Mutating a minibinder against ribosomal protein uL29

The starting design was a helical minibinder of 68 residues, set against the helices of large ribosomal subunit protein uL29 from the Patescibacteria group. All structures and effects on binding described here were computed, and none was tested experimentally.

Target sequence: MDIKEIVKLDIDKLNEKLTELRNKARELRFSIANNQLKNVRELRVVKKDIAKILMILNQQRISRKKIEQKVAPVQKADNK

Starting binder sequence: SLEEEFERAEKLGELVYKEAMKKQEDEESRELARQFYKNFLLVVESAKKSGNVSEVFNYIEDMVEVFN

Predicted complex (target, then binder):
Amino acid sequence: MDIKEIVKLDIDKLNEKLTELRNKARELRFSIANNQLKNVRELRVVKKDIAKILMILNQQRISRKKIEQKVAPVQKADNK
Amino acid sequence: SLEEEFERAEKLGELVYKEAMKKQEDEESRELARQFYKNFLLVVESAKKSGNVSEVFNYIEDMVEVFN
């Protein structure tokens, strides 16, 4: 998956995709352990996609924390 | 102490990153590792403000998962 496509997904879709890819990586690791070497390249592709998703999710979490810290003094009336 | 735990986590994350860079076979993978490490440093900064060192270690586990 390309990063441009990943940034268009909402958080729920990203987490769903992450779970799917982690399951696929687990299957591929099992296949490689059984000497099915053709899946080594496929595992690398899956790991790249996992890395891209984790990078985007983490960036969004960091950005959300910074926004909440800046906005909290403005929105104190709402959350007490 | 929590400060010592953050120092150990930061050092571990740097070590994991350096080892990951040695293992990448193409430039796209190396660039992903660099970007992931840049975000790791931001995670450390955020985790220090919240006092949650587990967040740093969880990110290190993610780095190992995808680059090792």
């Amino acid at each position: 998956m390309d990063i441009k496509e990943i940034v268009k997904l909402d958080i729920d879709k990203l987490n769903e995709k992450l779970t799917e890819l982690r399951n696929k990586a687990r299957e591929l690791r099992f296949s490689i352990a059984n000497n099915q070497l053709k899946n080594v390249r496929e595992l690398r592709v899956v790991k790249k996609d996992i890395a891209k998703i984790l990078m985007i999710l983490n960036q969004q979490r960091i950005s959300r924390k910074k926004i909440e810290q800046k906005v909290a003094p403005v929105q104190k009336a709402d959350n007490k | 102490s929590l400060e010592e735990e953050f120092e150990r986590a930061e050092k571990l994350g740097e070590l994991v990153y350096k080892e990951a860079m040695k293992k990448q076979e193409d430039e796209e993978s190396r660039e992903l590792a660099r970007q992931f490490y840049k975000n790791f440093l931001l995670v450390v900064e955020s985790a220090k403000k919240s006092g949650n060192v587990s967040e740093v270690f969880n990110y290190i586990e993610d780095m190992v998962e995808v680059f090792n």

The binder engaged the target mainly through its second and third helices. At the center, its Leu32, Gln35, Phe36 and Val66 covered a nonpolar patch formed by target Ile50, Ala51, Leu54 and Met55. Further along, binder Leu42 met target Ile62. Around these contacts, acidic binder residues formed salt bridges with target Arg22, Arg44, Lys48, Lys52 and Lys65. Each variant was made from, and compared with, the best design up to that point, called the parent sequence.

Variant 1. K49F and E55H changed binder Lys49, which grazed target Gln69, and Glu55, which formed a salt bridge with target Lys65. Predicted binding was weaker, and the parent sequence was kept. Phe49 found no lasting partner, and His55 only brushed Lys65. A mostly neutral histidine cannot supply the negative charge of glutamate, a likely cost, although K49F may also have contributed.

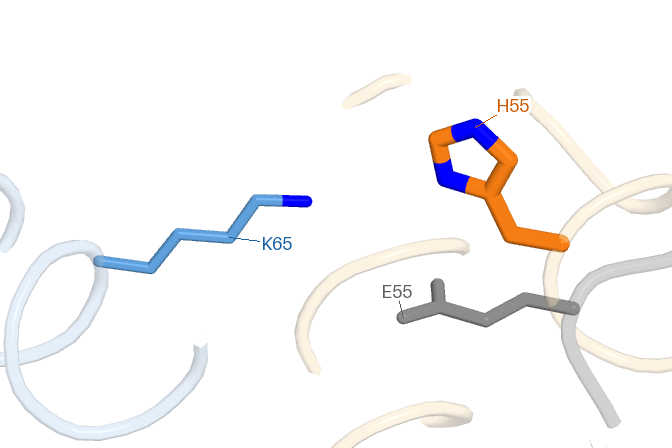
E55H beside target Lys65; in the close-ups the old side chain is gray, the new one orange and the target's residues blue. Throughout, dashed lines are the polar contacts of just the one model drawn; some don't hold up in repeat predictions, and the text doesn't count them.

Variant 2. E28Y and S29Q altered neighbors in helix 2, where Glu28 paired with target Lys48 and Lys52 and Ser29 lightly touched Lys48. The variant underperformed badly in silico and was dropped. It could not be placed reliably on the target. Removing a carboxylate from between two lysines was a plausible cause, but the larger side chain at 29 could not be ruled out.

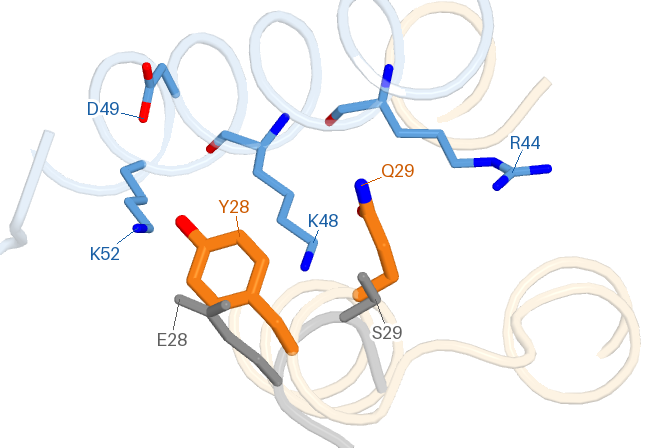
E28Y and S29Q overlaid on the parent's pose, with target Arg44, Lys48, Asp49 and Lys52.

Variant 3. L32R replaced a binder leucine that lay against target Lys48, Lys52 and Met55. This variant was expected to be a much weaker binder and was discarded. No dependable bound arrangement emerged. Leucine suits methionine and the hydrocarbon stems of lysines, whereas arginine probably brought a positive charge too close to their charged tips.

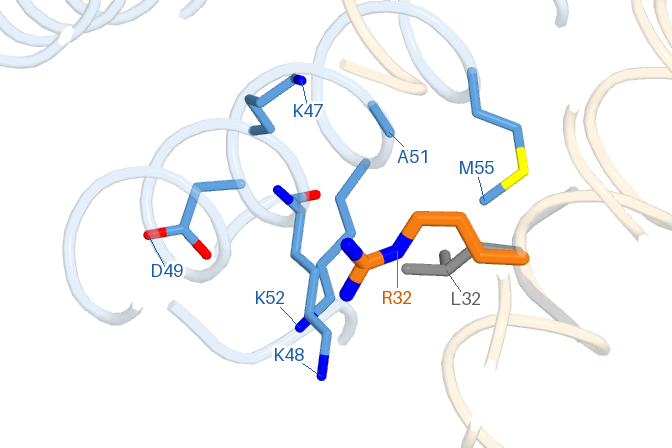
L32R overlaid on the parent's pose, with target Lys47, Lys48, Asp49, Ala51, Lys52 and Met55.

Variant 4. N39Y and N68T were made together. Binder Asn39 loosely touched target Met55, Asn58, Gln59 and Ile62, while the terminal Asn68 made a backbone hydrogen bond to target Lys47. Predicted binding weakened, so neither mutation was kept. Tyr39 rested against Asn58, Gln59 and Ile62, and binder Phe67 settled onto target Ala51, but Thr68 only skimmed Lys47. The added packing did not translate into a gain, and the contacts left it unclear which mutation was responsible.

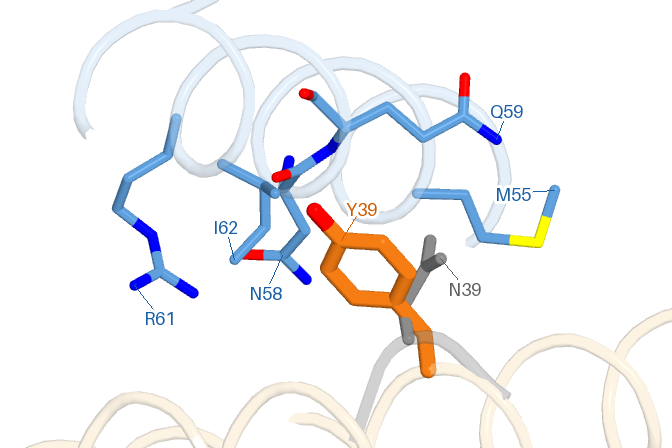
N39Y among target Met55, Asn58, Gln59, Arg61 and Ile62.

Variant 5. S29G and N68Q changed the serine at the edge of target Lys48 and the asparagine hydrogen-bonded to target Lys47. The variant performed about as well as the parent sequence in silico and was not adopted. Gly29 still grazed Lys48, and Gln68 kept only a faint contact with Lys47. This suggested that neither the serine side chain nor the terminal hydrogen bond mattered much.

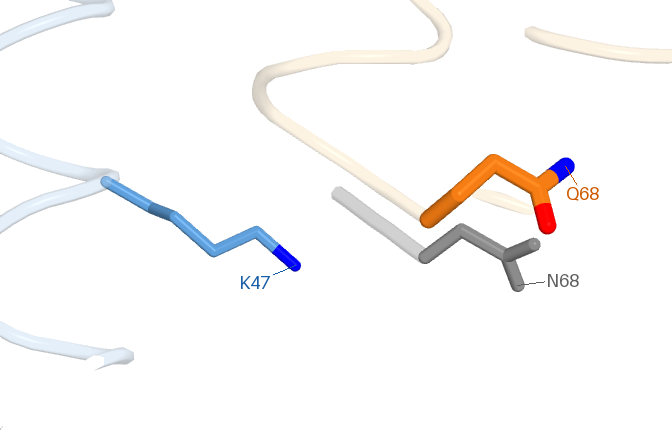
N68Q near target Lys47.

Variant 6. F36V and N39F exchanged binder Phe36, seated on target Ala51 and Leu54, and Asn39, loosely placed near target Met55, Asn58, Gln59 and Ile62. Predicted binding was far weaker, and the parent sequence stayed. The complex had no convincing pose. Valine was probably too short to cover the patch, and its branching suits helices less well, though the new ring at 39 might have shared the blame.

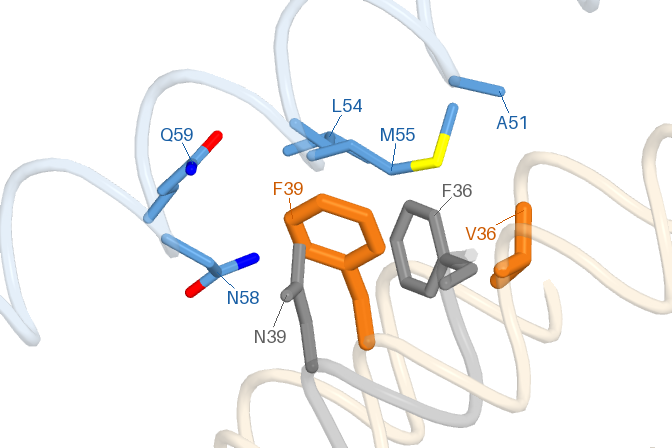
F36V and N39F with target Ala51, Leu54, Met55, Asn58 and Gln59.

Variant 7. F67L changed a phenylalanine at the end of helix 3 that made only glancing contact with target Ala51. The variant underperformed in silico and was set aside. Leu67 had no consistent contact with the target. So small a loss hardly explained the result; the ring may also have supported the binder's own packing.

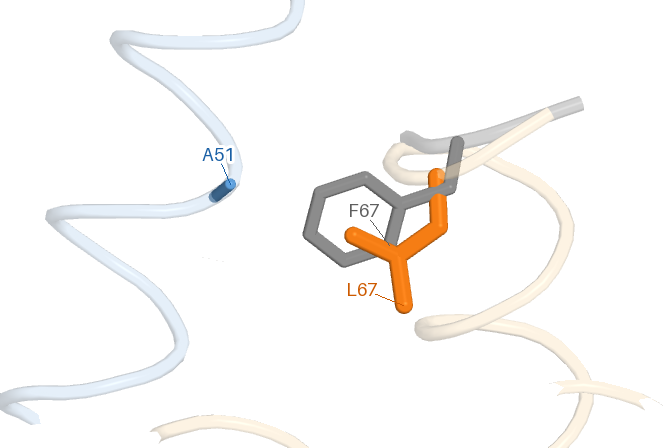
F67L near target Ala51.

Variant 8. S46A and E55M replaced both binder partners of target Lys65: Ser46, which hydrogen-bonded to it, and Glu55, which formed the salt bridge. The result was expected to be a weaker binder and was not retained. Neither Ala46 nor Met55 of the binder stayed in touch with the target. As in variant 1, the lysine appeared to favor an acidic partner, but the serine's share could not be separated.

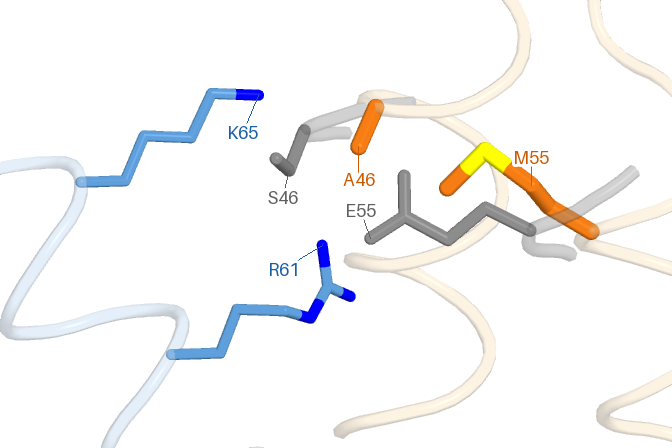
S46A and E55M with target Arg61 and Lys65.

Variant 9. D26E lengthened a binder loop residue that formed a salt bridge with target Lys48. Predicted binding was essentially unchanged, and the parent sequence remained. Glu26 preserved that bridge. Elsewhere, binder Asn39 gained packing with target Gln59, while binder Glu25 lost its bridge to target Arg44. Either acid seemed able to reach Lys48, and the other shifts may have been minor or offsetting.

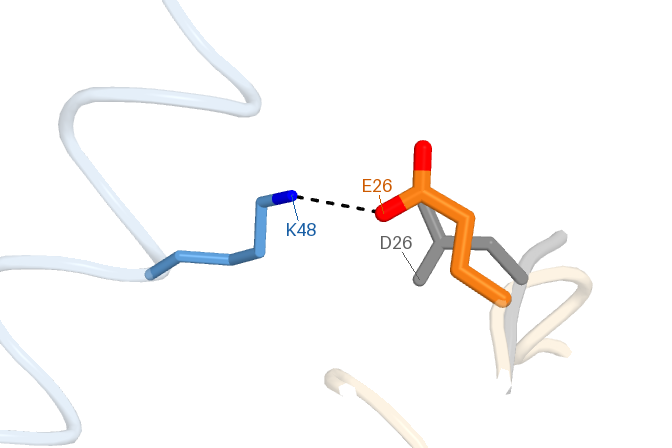
D26E beside target Lys48.

Variant 10. Q35W and F36K changed binder Gln35, which leaned on target Met55, and Phe36, which covered target Ala51 and Leu54. In silico, the variant underperformed by a wide margin and was rejected. Its position on the target was uncertain. Burying a charged lysine against a nonpolar patch was likely costly, and the bulky tryptophan may have added crowding.

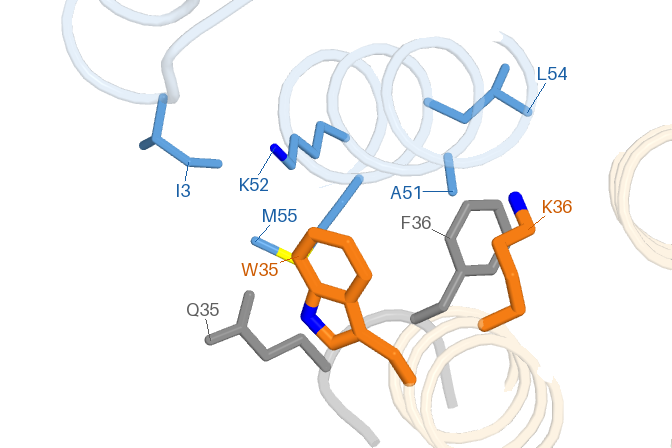
Q35W and F36K with target Ile3, Ala51, Lys52, Leu54 and Met55.

Variant 11. E25D shortened the binder loop residue paired with target Arg44. The variant was expected to bind about as well as the parent sequence, which was kept. Asp25 maintained the salt bridge. As at position 26, the loop apparently accommodated an acid of either length.

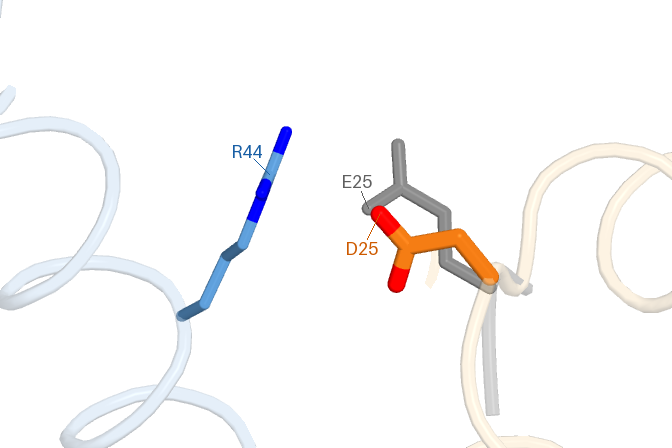
E25D beside target Arg44.

Variant 12. Y59F and N68Y altered binder Tyr59, which lay against target Asn58, and Asn68, with its backbone hydrogen bond to target Lys47. Predicted binding was stronger, and this variant became the parent sequence. Phe59 kept the contact with Asn58, Tyr68 merely brushed Lys47, and binder Ser46 gained a backbone hydrogen bond to target Gln69. The tyrosine hydroxyl at 59 seemed dispensable, but the contacts did not show which mutation produced the gain.

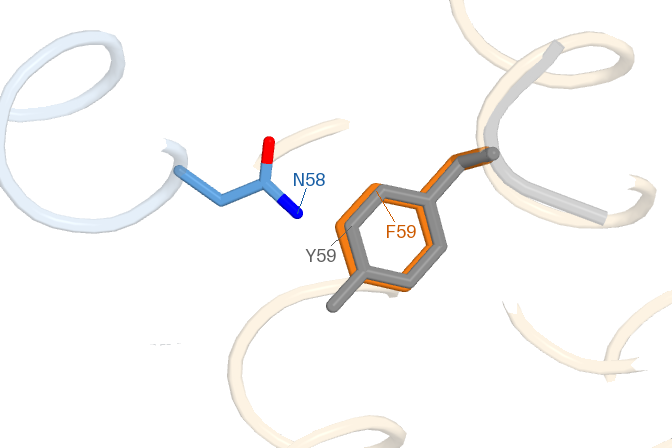
Y59F beside target Asn58.

Variant 13. L42F replaced the leucine resting on target Ile62, and Y68N restored the original terminal residue in place of a tyrosine that grazed target Lys47. The variant outperformed the parent sequence in silico, and both mutations were carried forward. Phe42 spanned target Ile62, Lys65 and Lys66, while Asn68 touched Lys47 only lightly. Binder Val43 lost its packing with Ile62, and binder Ser46 and Lys49 lost their contacts with target Gln69. A broad ring lying across isoleucine and lysine stems plausibly outweighed those losses, although L42F was not tried alone.

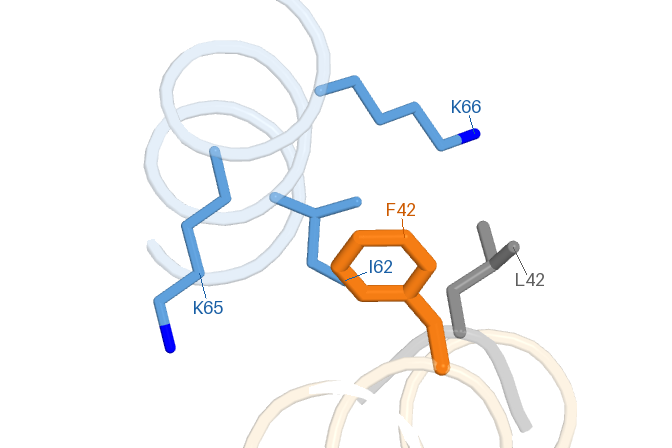
L42F with target Ile62, Lys65 and Lys66.

Variant 14. Q35L and F36V changed binder Gln35, still against target Met55, and Phe36, which now contacted target Ala51, Leu54 and Met55. This was expected to be a far weaker binder, and it was abandoned. Again no trustworthy pose was found. Every variant lacking Phe36 had fared this way despite different accompanying mutations, which pointed to the ring as an anchor without isolating its effect.

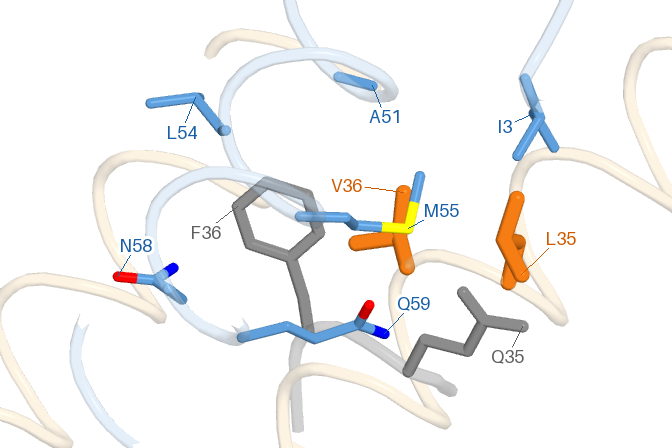
Q35L and F36V with target Ile3, Ala51, Leu54, Met55, Asn58 and Gln59.

Variant 15. E55A and E65D altered two acids in helix 3. Binder Glu55 paired with target Lys65, and binder Glu65 both lay along target Arg22 and formed a salt bridge with it. Predicted binding fell sharply, so the parent sequence stood. Ala55 had no stable target contact, and Asp65 paired with target Arg29 instead. New packing of binder Asn39 with target Asn58, and of Phe67 with target Ala51, did not compensate. The drop exceeded those of the other Glu55 variants, suggesting that glutamate's reach to Arg22 also mattered.

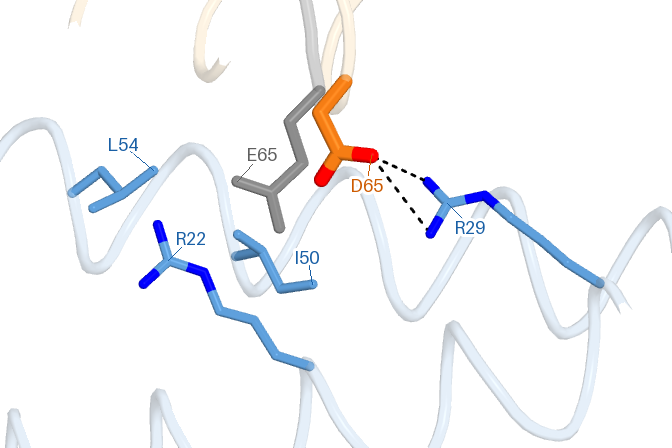
E65D with target Arg22, Arg29, Ile50 and Leu54.

Variant 16. N39Q added a methylene group to binder Asn39, which in this parent sequence rested on target Ile62. The variant was expected to be a stronger binder and was adopted. Gln39 hydrogen-bonded to target Asn58 and to the backbone of target Met55, while fitting against both of them and Ile62. The longer, flexible side chain probably brought its amide within reach of these partners, offering a polar match that the rings tried earlier could not provide in the same way.

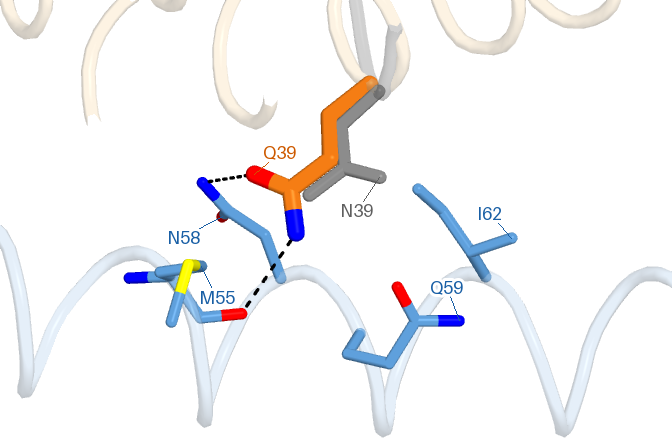
N39Q with target Met55, Asn58, Gln59 and Ile62.

Variant 16 was the best design overall, differing from the start by N39Q, L42F and Y59F. Its modeled interface was confident, and its predicted binding was far stronger than that of the starting design.

Final binder sequence: SLEEEFERAEKLGELVYKEAMKKQEDEESRELARQFYKQFLFVVESAKKSGNVSEVFNFIEDMVEVFN

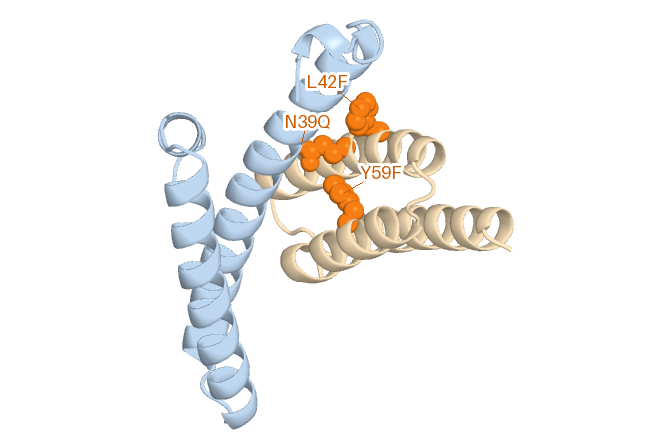
The final complex, with the target pale blue, the binder pale orange and the side chains that differ from the start shown as orange spheres.

For this target, the predictions favored a nonpolar center, with binder Leu32 and Phe36 covering the patch around target Ala51, Leu54 and Met55, flanked by Gln35 and Val66. Further along, they favored glutamine at 39 for hydrogen bonding to target Asn58 and the Met55 backbone. The best design also had phenylalanine at 42 across target Ile62, Lys65 and Lys66, and at 59 against Asn58, though each arrived with another mutation. Phe67 was preferred to leucine despite its marginal contact.

Around the center, the predictions favored acids facing the target's basic residues: binder Glu28 at Lys48 and Lys52, Glu55 with Ser46 at Lys65, and Glu65 at Arg22, alongside the unvaried Asp62. Loop positions 25 and 26 accepted either acid, and position 68 appeared tolerant. They argued most directly against arginine at 32 and, from paired mutations, against shrinking or charging position 36, neutralizing Glu28 or Glu55, and shortening Glu65.